Designing a minibinder for a TerB family protein

The target is a TerB family tellurite resistance protein from a Cyclobacteriaceae bacterium: MEQNTYFDALLYLLRVIVYADGVFDEDEVRAIKDICKQEDVSEEYYGDFVSRTKGFSEKKMYQNGIDMIQECTLDEQLRTFAWLYKIAEVDGKVHVKEVRFLLYSLRHTDIEFAQVEKKAGELPAILV

The starting binder is a helical design of 80 residues: MSEELRGDEEAFEILRKARLPRAARKIIFLMYPAGYSEREADRLLTEALSGSREYSPEIKAEAKRAMRRVLRVGRRVYGQ

A model of the two together, with the target as the first chain:
């Protein structure tokens, strides 16, 4: 499977934000797959990503996500964080403070949290 | 099982046992792989918990205790 920098950045960060307490919720997996459908990330690509990242430590998942999103365009970065925000809006297990914290973890970004909120309002609904 | 994976499990166990809202536990866990110093993490956690949701002083104190334990695991595993 040929790697796509945006798809991998998106998947790493989605995985990082939904994964809590060492467990992976089925509702959160469905949300990730819904976002994949909206972004044209095939089910095959998603399965390959899960396979390629099997056994990765949490630091490796986090660091890869942070490093790869820095290589994405501003539009791709904004779309990624907007999807994270939308998960927080519909999933009581993910809080918008987690999205804000993750955005401010980037070493270099021209994106402000208000832009993320606005973009999230423009994206299709998930889990409806 | 690698030292990193064992560290992950230890950090998860600390957070699973903490009596904290999920959002607070997740924020603390995000600090773990990021490699923040205890001083920087304390400042960021204080700021995060002071936002739109009210957290009691007891919850804030418990969050800081859990954060210090989790970061100690990270320092042991990653030399930070």
């Amino acid at each position: 499977m040929e790697q796509n920098t945006y798809f991998d950045a998106l998947l790493y960060l989605l995985r990082v934000i939904v994964y809590a307490d060492g467990v992976f919720d089925e509702d959160e997996v469905r949300a990730i797959k819904d976002i994949c459908k909206q972004e044209d990330v095939s089910e095959e690509y998603y399965g390959d990503f899960v396979s390629r990242t099997k056994g990765f430590s949490e630091k490796k998942m986090y660091q890869n996500g942070i490093d790869m999103i820095q290589e994405c365009t501003l539009d791709e970065q904004l779309r990624t964080f907007a999807w994270l925000y939308k998960i927080a809006e519909v999933d009581g297990k993910v809080h918008v403070k987690e999205v804000r914290f993750l955005l401010y973890s980037l070493r270099h970004t021209d994106i402000e949290f208000a832009q993320v909120e606005k973009k999230a309002g423009e994206l299709p609904a998930i889990l409806v | 099982m690698s030292e990193e994976l064992r560290g992950d499990e230890e950090a998860f166990e600390i957070l699973r046992k903490a009596r904290l809202p999920r959002a607070a536990r997740k924020i603390i866990f995000l600090m773990y792989p990021a490699g923040y110093s205890e001083r920087e993490a304390d400042r960021l956690l204080t700021e995060a918990l002071s936002g739109s949701r009210e957290y009691s002083p007891e919850i804030k104190a418990e969050a800081k205790r859990a954060m210090r334990r989790v970061l100690r695991v990270g320092r042991r595993v990653y030399g930070q």

The site includes a target helix and loop spanning V16 to G22, a patch around S57, E58, K59 and Y62, and a stretch from K93 to F101. Binder helix 2 runs across all of these, with K26 hydrogen bonding to the target backbone and I27, L30 and M31 gathered around target F101. Helix 1 meets target S57 and E58, helix 3 reaches target K97 and F101, and helix 4 touches target K59.

All structures and effects on binding here are computed predictions, not measurements. Each step makes its substitutions in the current lead, the best design so far, and is compared with it.

1. L30->I ranks about level with the starting design. The leucine, in helix 2, lies against target E98 and F101. Isoleucine keeps only F101, but binder I27 picks up the E98 contact, which may compensate. The lead keeps its leucine.

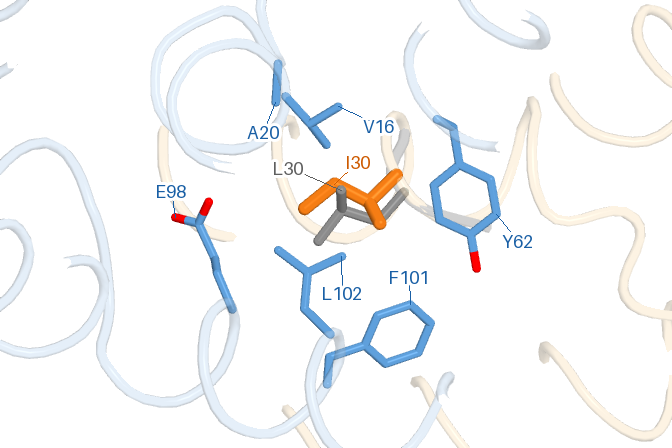
L30->I near target E98 and F101, with the old side chain gray, the new one orange and target residues blue. These views use one predicted model apiece and draw its polar contacts as dashes; the text follows the consensus of the predictions, so the two can differ.

2. K26->F + I27->V brings a large predicted loss. In the lead, K26 hydrogen bonds to the backbone of target V16 and Y19, while I27 rests on target F101. The variant cannot be placed reliably. A phenyl ring cannot replace lysine's hydrogen bonds, a plausible cause, though the substitutions are not separated here.

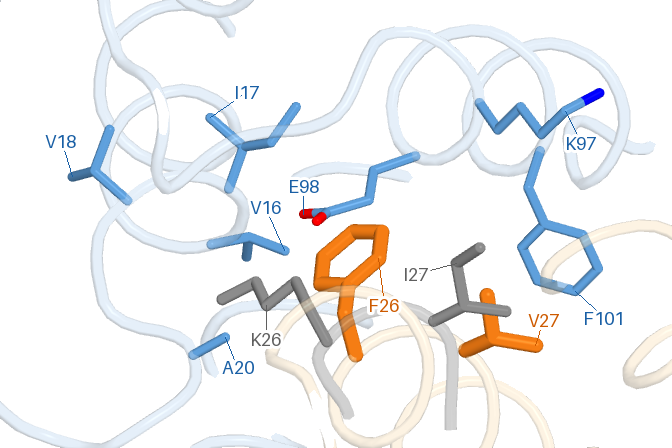
K26->F + I27->V with target V16, A20, E98 and F101.

3. K26->W scores far below the lead. Its binding position is uncertain too, and this time the lysine is the only change. A bulky indole probably fits poorly where a slender, charged side chain reaches the target backbone beside acidic E98.

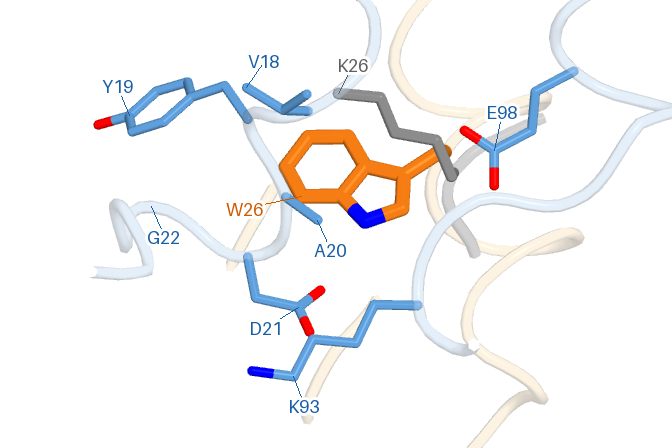
K26->W overlaid on the earlier pose, near target Y19, A20 and E98.

4. With L15->M + A34->E, the modelled interface deteriorates sharply. Binder L15 in helix 1 only grazes target D21, and A34 in helix 2 sits against target Y62. No dependable arrangement emerges for the variant. Glutamate may be too large or polar beside that ring, but methionine could contribute.

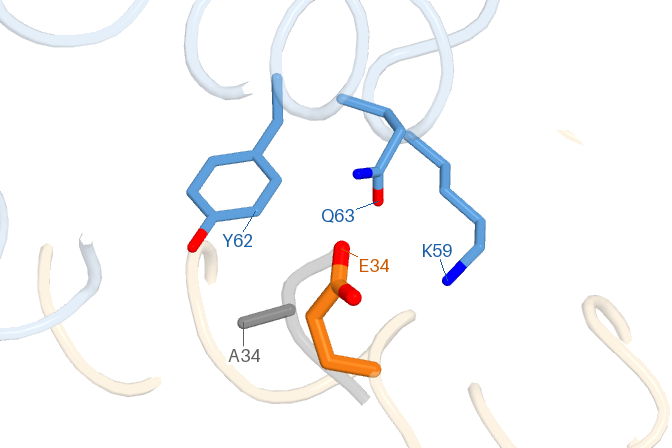
A34->E overlaid on the earlier pose, beside target K59, Y62 and Q63.

5. L5->F + I27->V ranks lower. The original L5 touches target S57 from helix 1, and I27 touches target F101. The new contacts are too uncertain to read, so added bulk at position 5 and shorter reach at position 27 both remain possible causes.

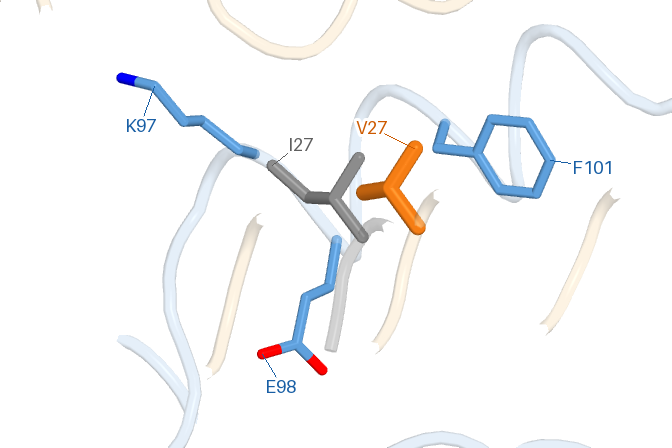
I27->V with target K97, E98 and F101.

6. A23->S + Y36->L gives a predicted gain and becomes the current lead. Serine in helix 2 keeps alanine's contact with target H95, and leucine in the following loop keeps tyrosine's contact with target F101. Elsewhere, binder F29 reaches target A20, while binder R22 loses its hydrogen bond to the target K93 backbone. These shifts do not clearly explain the gain or single out either substitution.

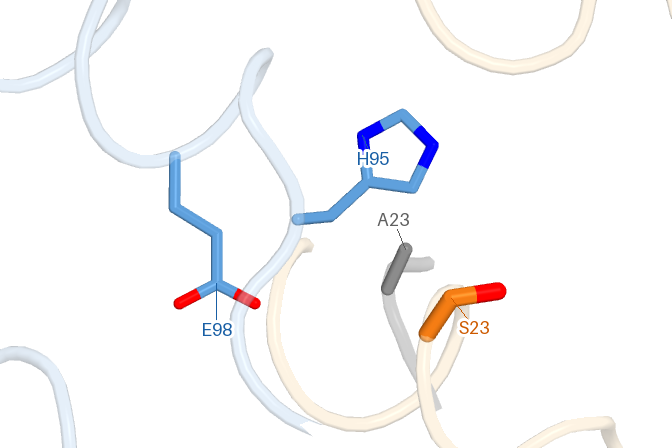
A23->S beside target H95 and E98.

7. R22->H + Y55->G ranks far lower than the new lead. R22, in helix 2, forms salt bridges with target D21 and E28. Histidine, shorter and mostly neutral, retains only the contact with target K93. Glycine gives up loop residue Y55's faint touch on target H95, and binder F12 leaves target E58. The missing charge pairs are a likely cause, though a more flexible loop could also matter.

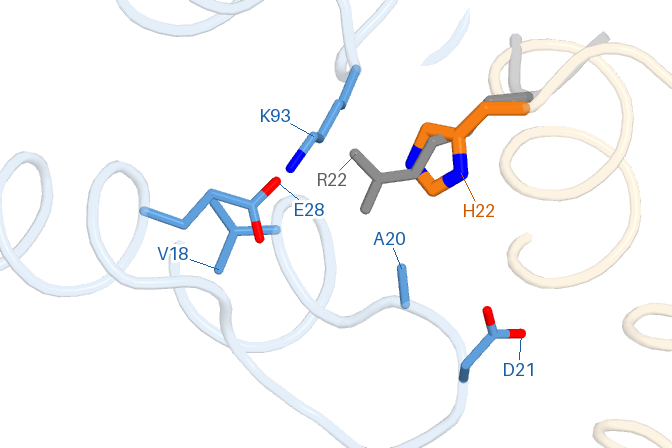
R22->H among target D21, E28 and K93.

8. A48->G scores below the lead. Alanine's backbone, in helix 3, hydrogen bonds to target K97, whereas glycine hardly reaches that residue. Glycine favors helices less than alanine does, so it may hold this backbone less steadily in place.

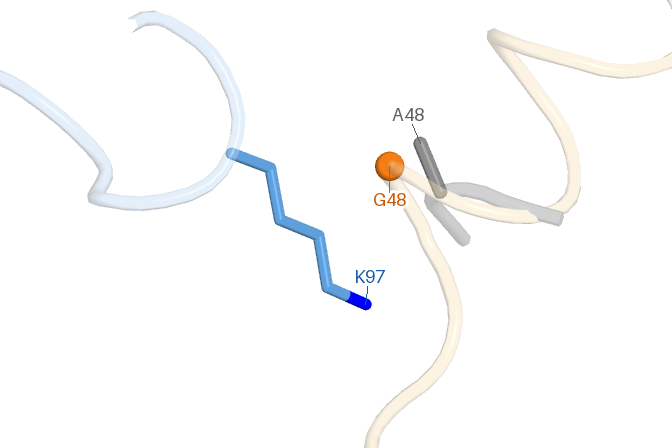
A48->G next to target K97.

9. For M31->Y + A48->L, the predicted loss is large. In the lead, M31 just brushes target F101 and A48 bonds to target K97. The variant has no trustworthy placement. Both new side chains are bulkier, so crowding at either position is possible.

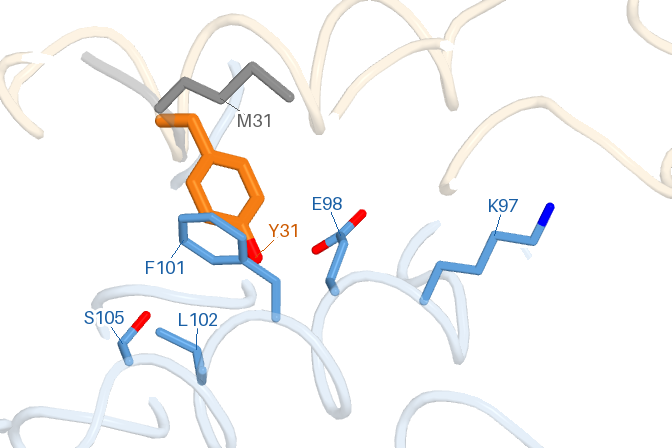
M31->Y overlaid on the earlier pose, near target F101, L102 and S105.

10. L30->F + Y78->F scores far below the lead. F30 keeps leucine's contacts with target E98 and F101 and adds V16, I17 and L102, while position 78 in helix 4 stays against target K59. Binder R22 and K26 gain hydrogen bonds to the target backbone, but R22 loses its salt bridge to target D21, and binder F29 and L36 leave target A20 and F101, respectively. The ring at position 30 may be pushing its neighbors out of place.

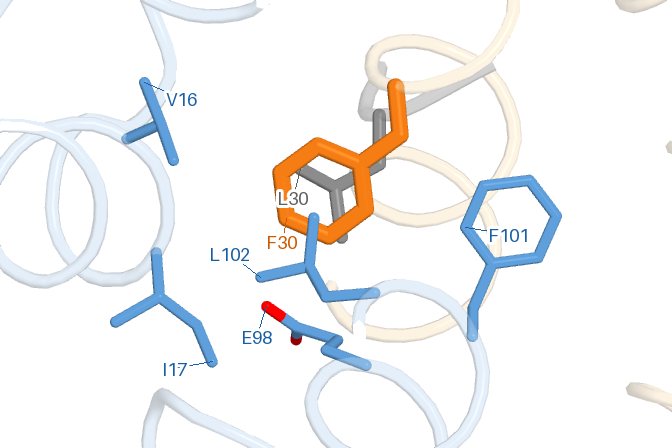
L30->F among target V16, I17, E98, F101 and L102.

11. D8->N + L30->Q makes the modelled interface deteriorate greatly. D8, in helix 1, hydrogen bonds to the backbone of target E58 despite their like charges, and L30 lies against target E98 and F101. The variant's contacts are unresolved. Asparagine should ease the repulsion, so a polar glutamine in a largely hydrophobic spot is the likelier problem, although it is never tested alone.

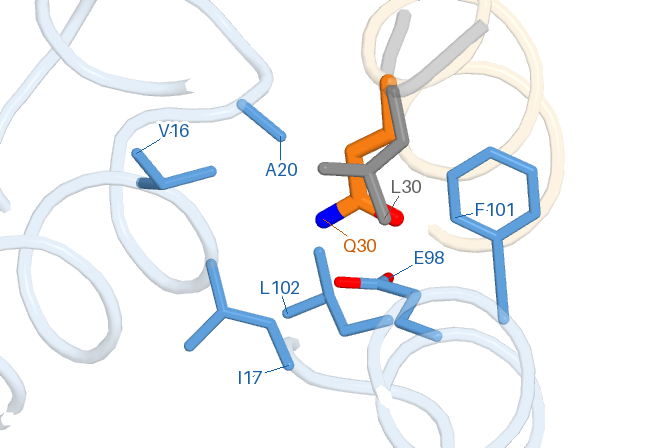
L30->Q overlaid on the earlier pose, near target A20, E98 and F101.

12. F12->E + K26->R ranks far lower. In the lead, F12 in helix 1 covers target Y19 through G22 and touches E58. Binder K26 now bonds to the backbone of target I17, V18 and K93 and pairs with E28. The variant finds no reliable fit. Glutamate may be repelled by target D21 and E58, and arginine's broad tip may not suit lysine's niche.

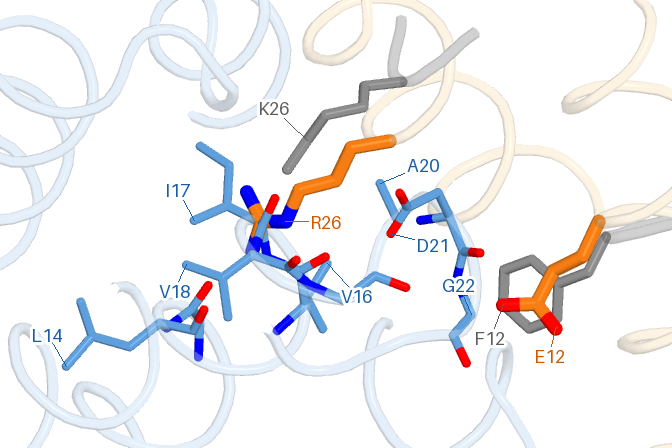
F12->E + K26->R overlaid on the earlier pose, along target V16 to G22.

13. With M31->L + G74->Y, the modelled interface improves, and both substitutions enter the lead. L31 settles against target F101, which methionine only skimmed. In helix 4, Y74 reaches target K59, where glycine had no lasting contact. Binder F29 gains target Y19 and binder L30 gains target L102, though binder L36 leaves F101. Better packing at either substituted position could account for the gain.

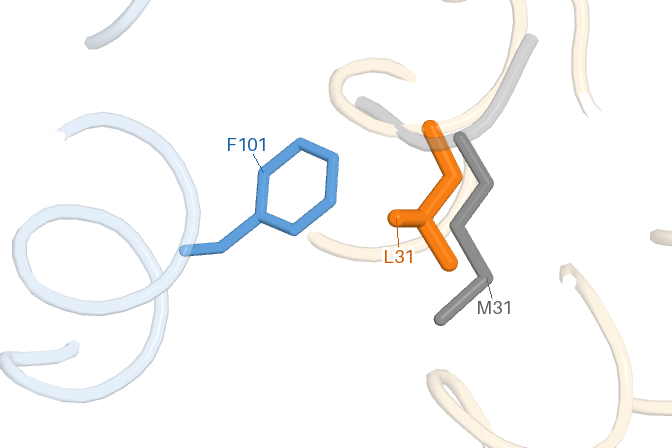
M31->L beside target F101.

14. R22->E + E47->P produces a large predicted loss. In this lead, R22 forms salt bridges with target D25 and E28 while lying near positive K93, and E47 lightly touches target K97. The variant's position is uncertain. Reversing the charge probably sets acid against acid, and proline may disrupt helix 3.

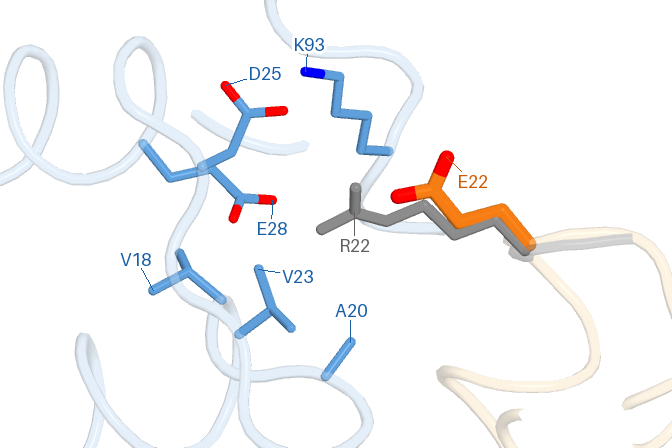
R22->E overlaid on the earlier pose, near target D25, E28 and K93.

15. K26->W + P33->W scores far below the lead. K26 bonds to the backbone of target I17 and V18, and P33 in helix 2 meets target E58 and Y62. No clear binding mode remains. Since K26->W alone causes a large loss in step 3, this says little about tryptophan at position 33.

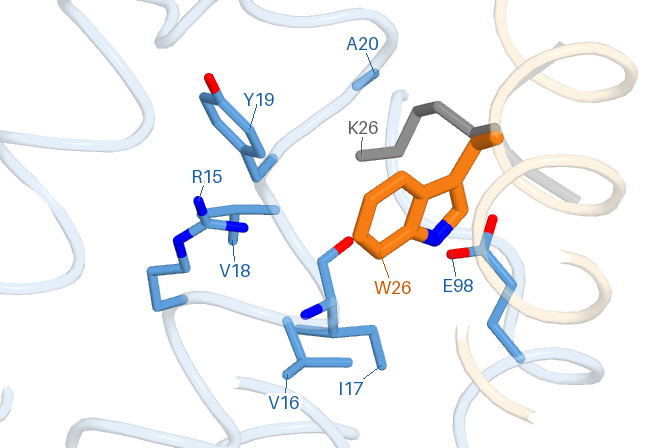
K26->W overlaid on the earlier pose, near target I17, V18 and E98.

16. L30->F, now on its own, ranks far lower. The ring retains target E98, F101 and L102 and adds V16, I17 and Y62, while binder F29 loses target Y19. This substitution could therefore be enough to explain step 10. Touching more of the target need not mean fitting it better, and the space seems sized for leucine or isoleucine.

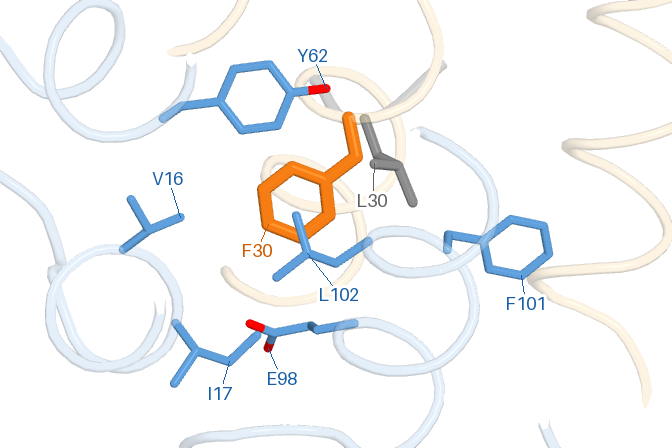
L30->F with the old binder overlaid on the new pose, among target V16, I17, Y62 and F101.

17. P33->I ranks higher and becomes the current lead. Isoleucine keeps proline's contacts with target E58 and Y62 and adds K59, to which binder Y74 now hydrogen bonds. Binder K26 and L30 gain target D21 and A20, respectively. In exchange, binder R25 loses its salt bridge to D21, and binder F12 and F29 leave target E58 and Y19. Isoleucine may fill this patch better, and it restores a backbone NH that could steady helix 2.

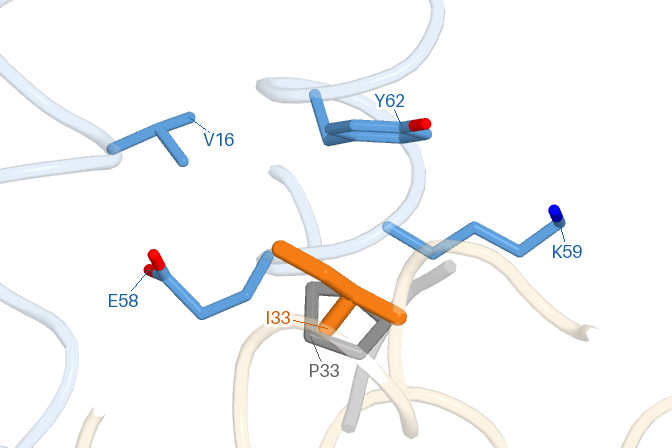
P33->I with target E58, K59 and Y62.

18. D8->S results in a predicted loss. Serine still hydrogen bonds to target E58 and removes the pairing of like charges, but it lacks aspartate's packing and its bond to the E58 backbone. Those contacts apparently outweigh the repulsion, and the lead keeps D8.

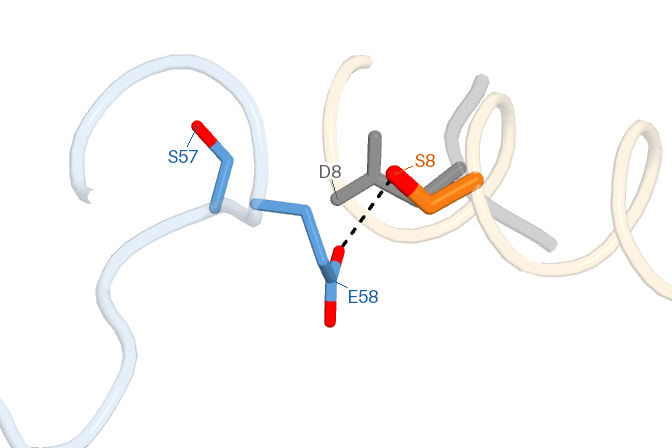
D8->S beside target S57 and E58.

The best design is the lead from step 17, carrying A23->S + M31->L + P33->I + Y36->L + G74->Y. It ranks far above the start, and its interface is predicted with confidence.

Its sequence is: MSEELRGDEEAFEILRKARLPRSARKIIFLLYIAGLSEREADRLLTEALSGSREYSPEIKAEAKRAMRRVLRVYRRVYGQ

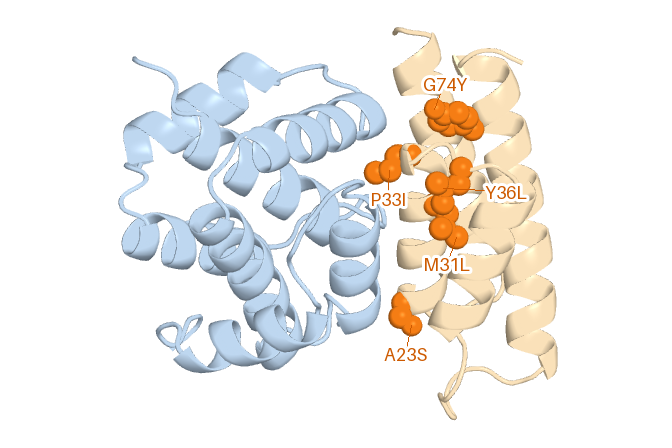
The final complex, with the target pale blue, the binder pale orange and side chains that differ from the start as orange spheres.

Against this target, the predictions favor a binder whose helix 2 is positive at one end and hydrophobic further along. R22 pairs with the target's acidic D21 and E28, and K26 reaches the target backbone and E98. Medium aliphatic side chains suit what follows: leucine or isoleucine at position 30 against target F101, and isoleucine at 33 against target E58, K59 and Y62. Only P33->I earns a predicted gain alone. L31 on target F101 and Y74 on target K59 are favored as a pair, as are S23 and L36.

Around that core, the favored binder keeps D8 at the target E58 backbone, aromatic F12 over target Y19, D21 and G22, and alanines at 34 and 48. The clearest things to avoid are tryptophan at 26 and phenylalanine at 30, followed by glycine at 48 and serine at 8. Removing the positive charge at 22, making 30 polar, enlarging 48 or placing acids at 12 or 34 also looks unfavorable, though those predictions come only from paired substitutions.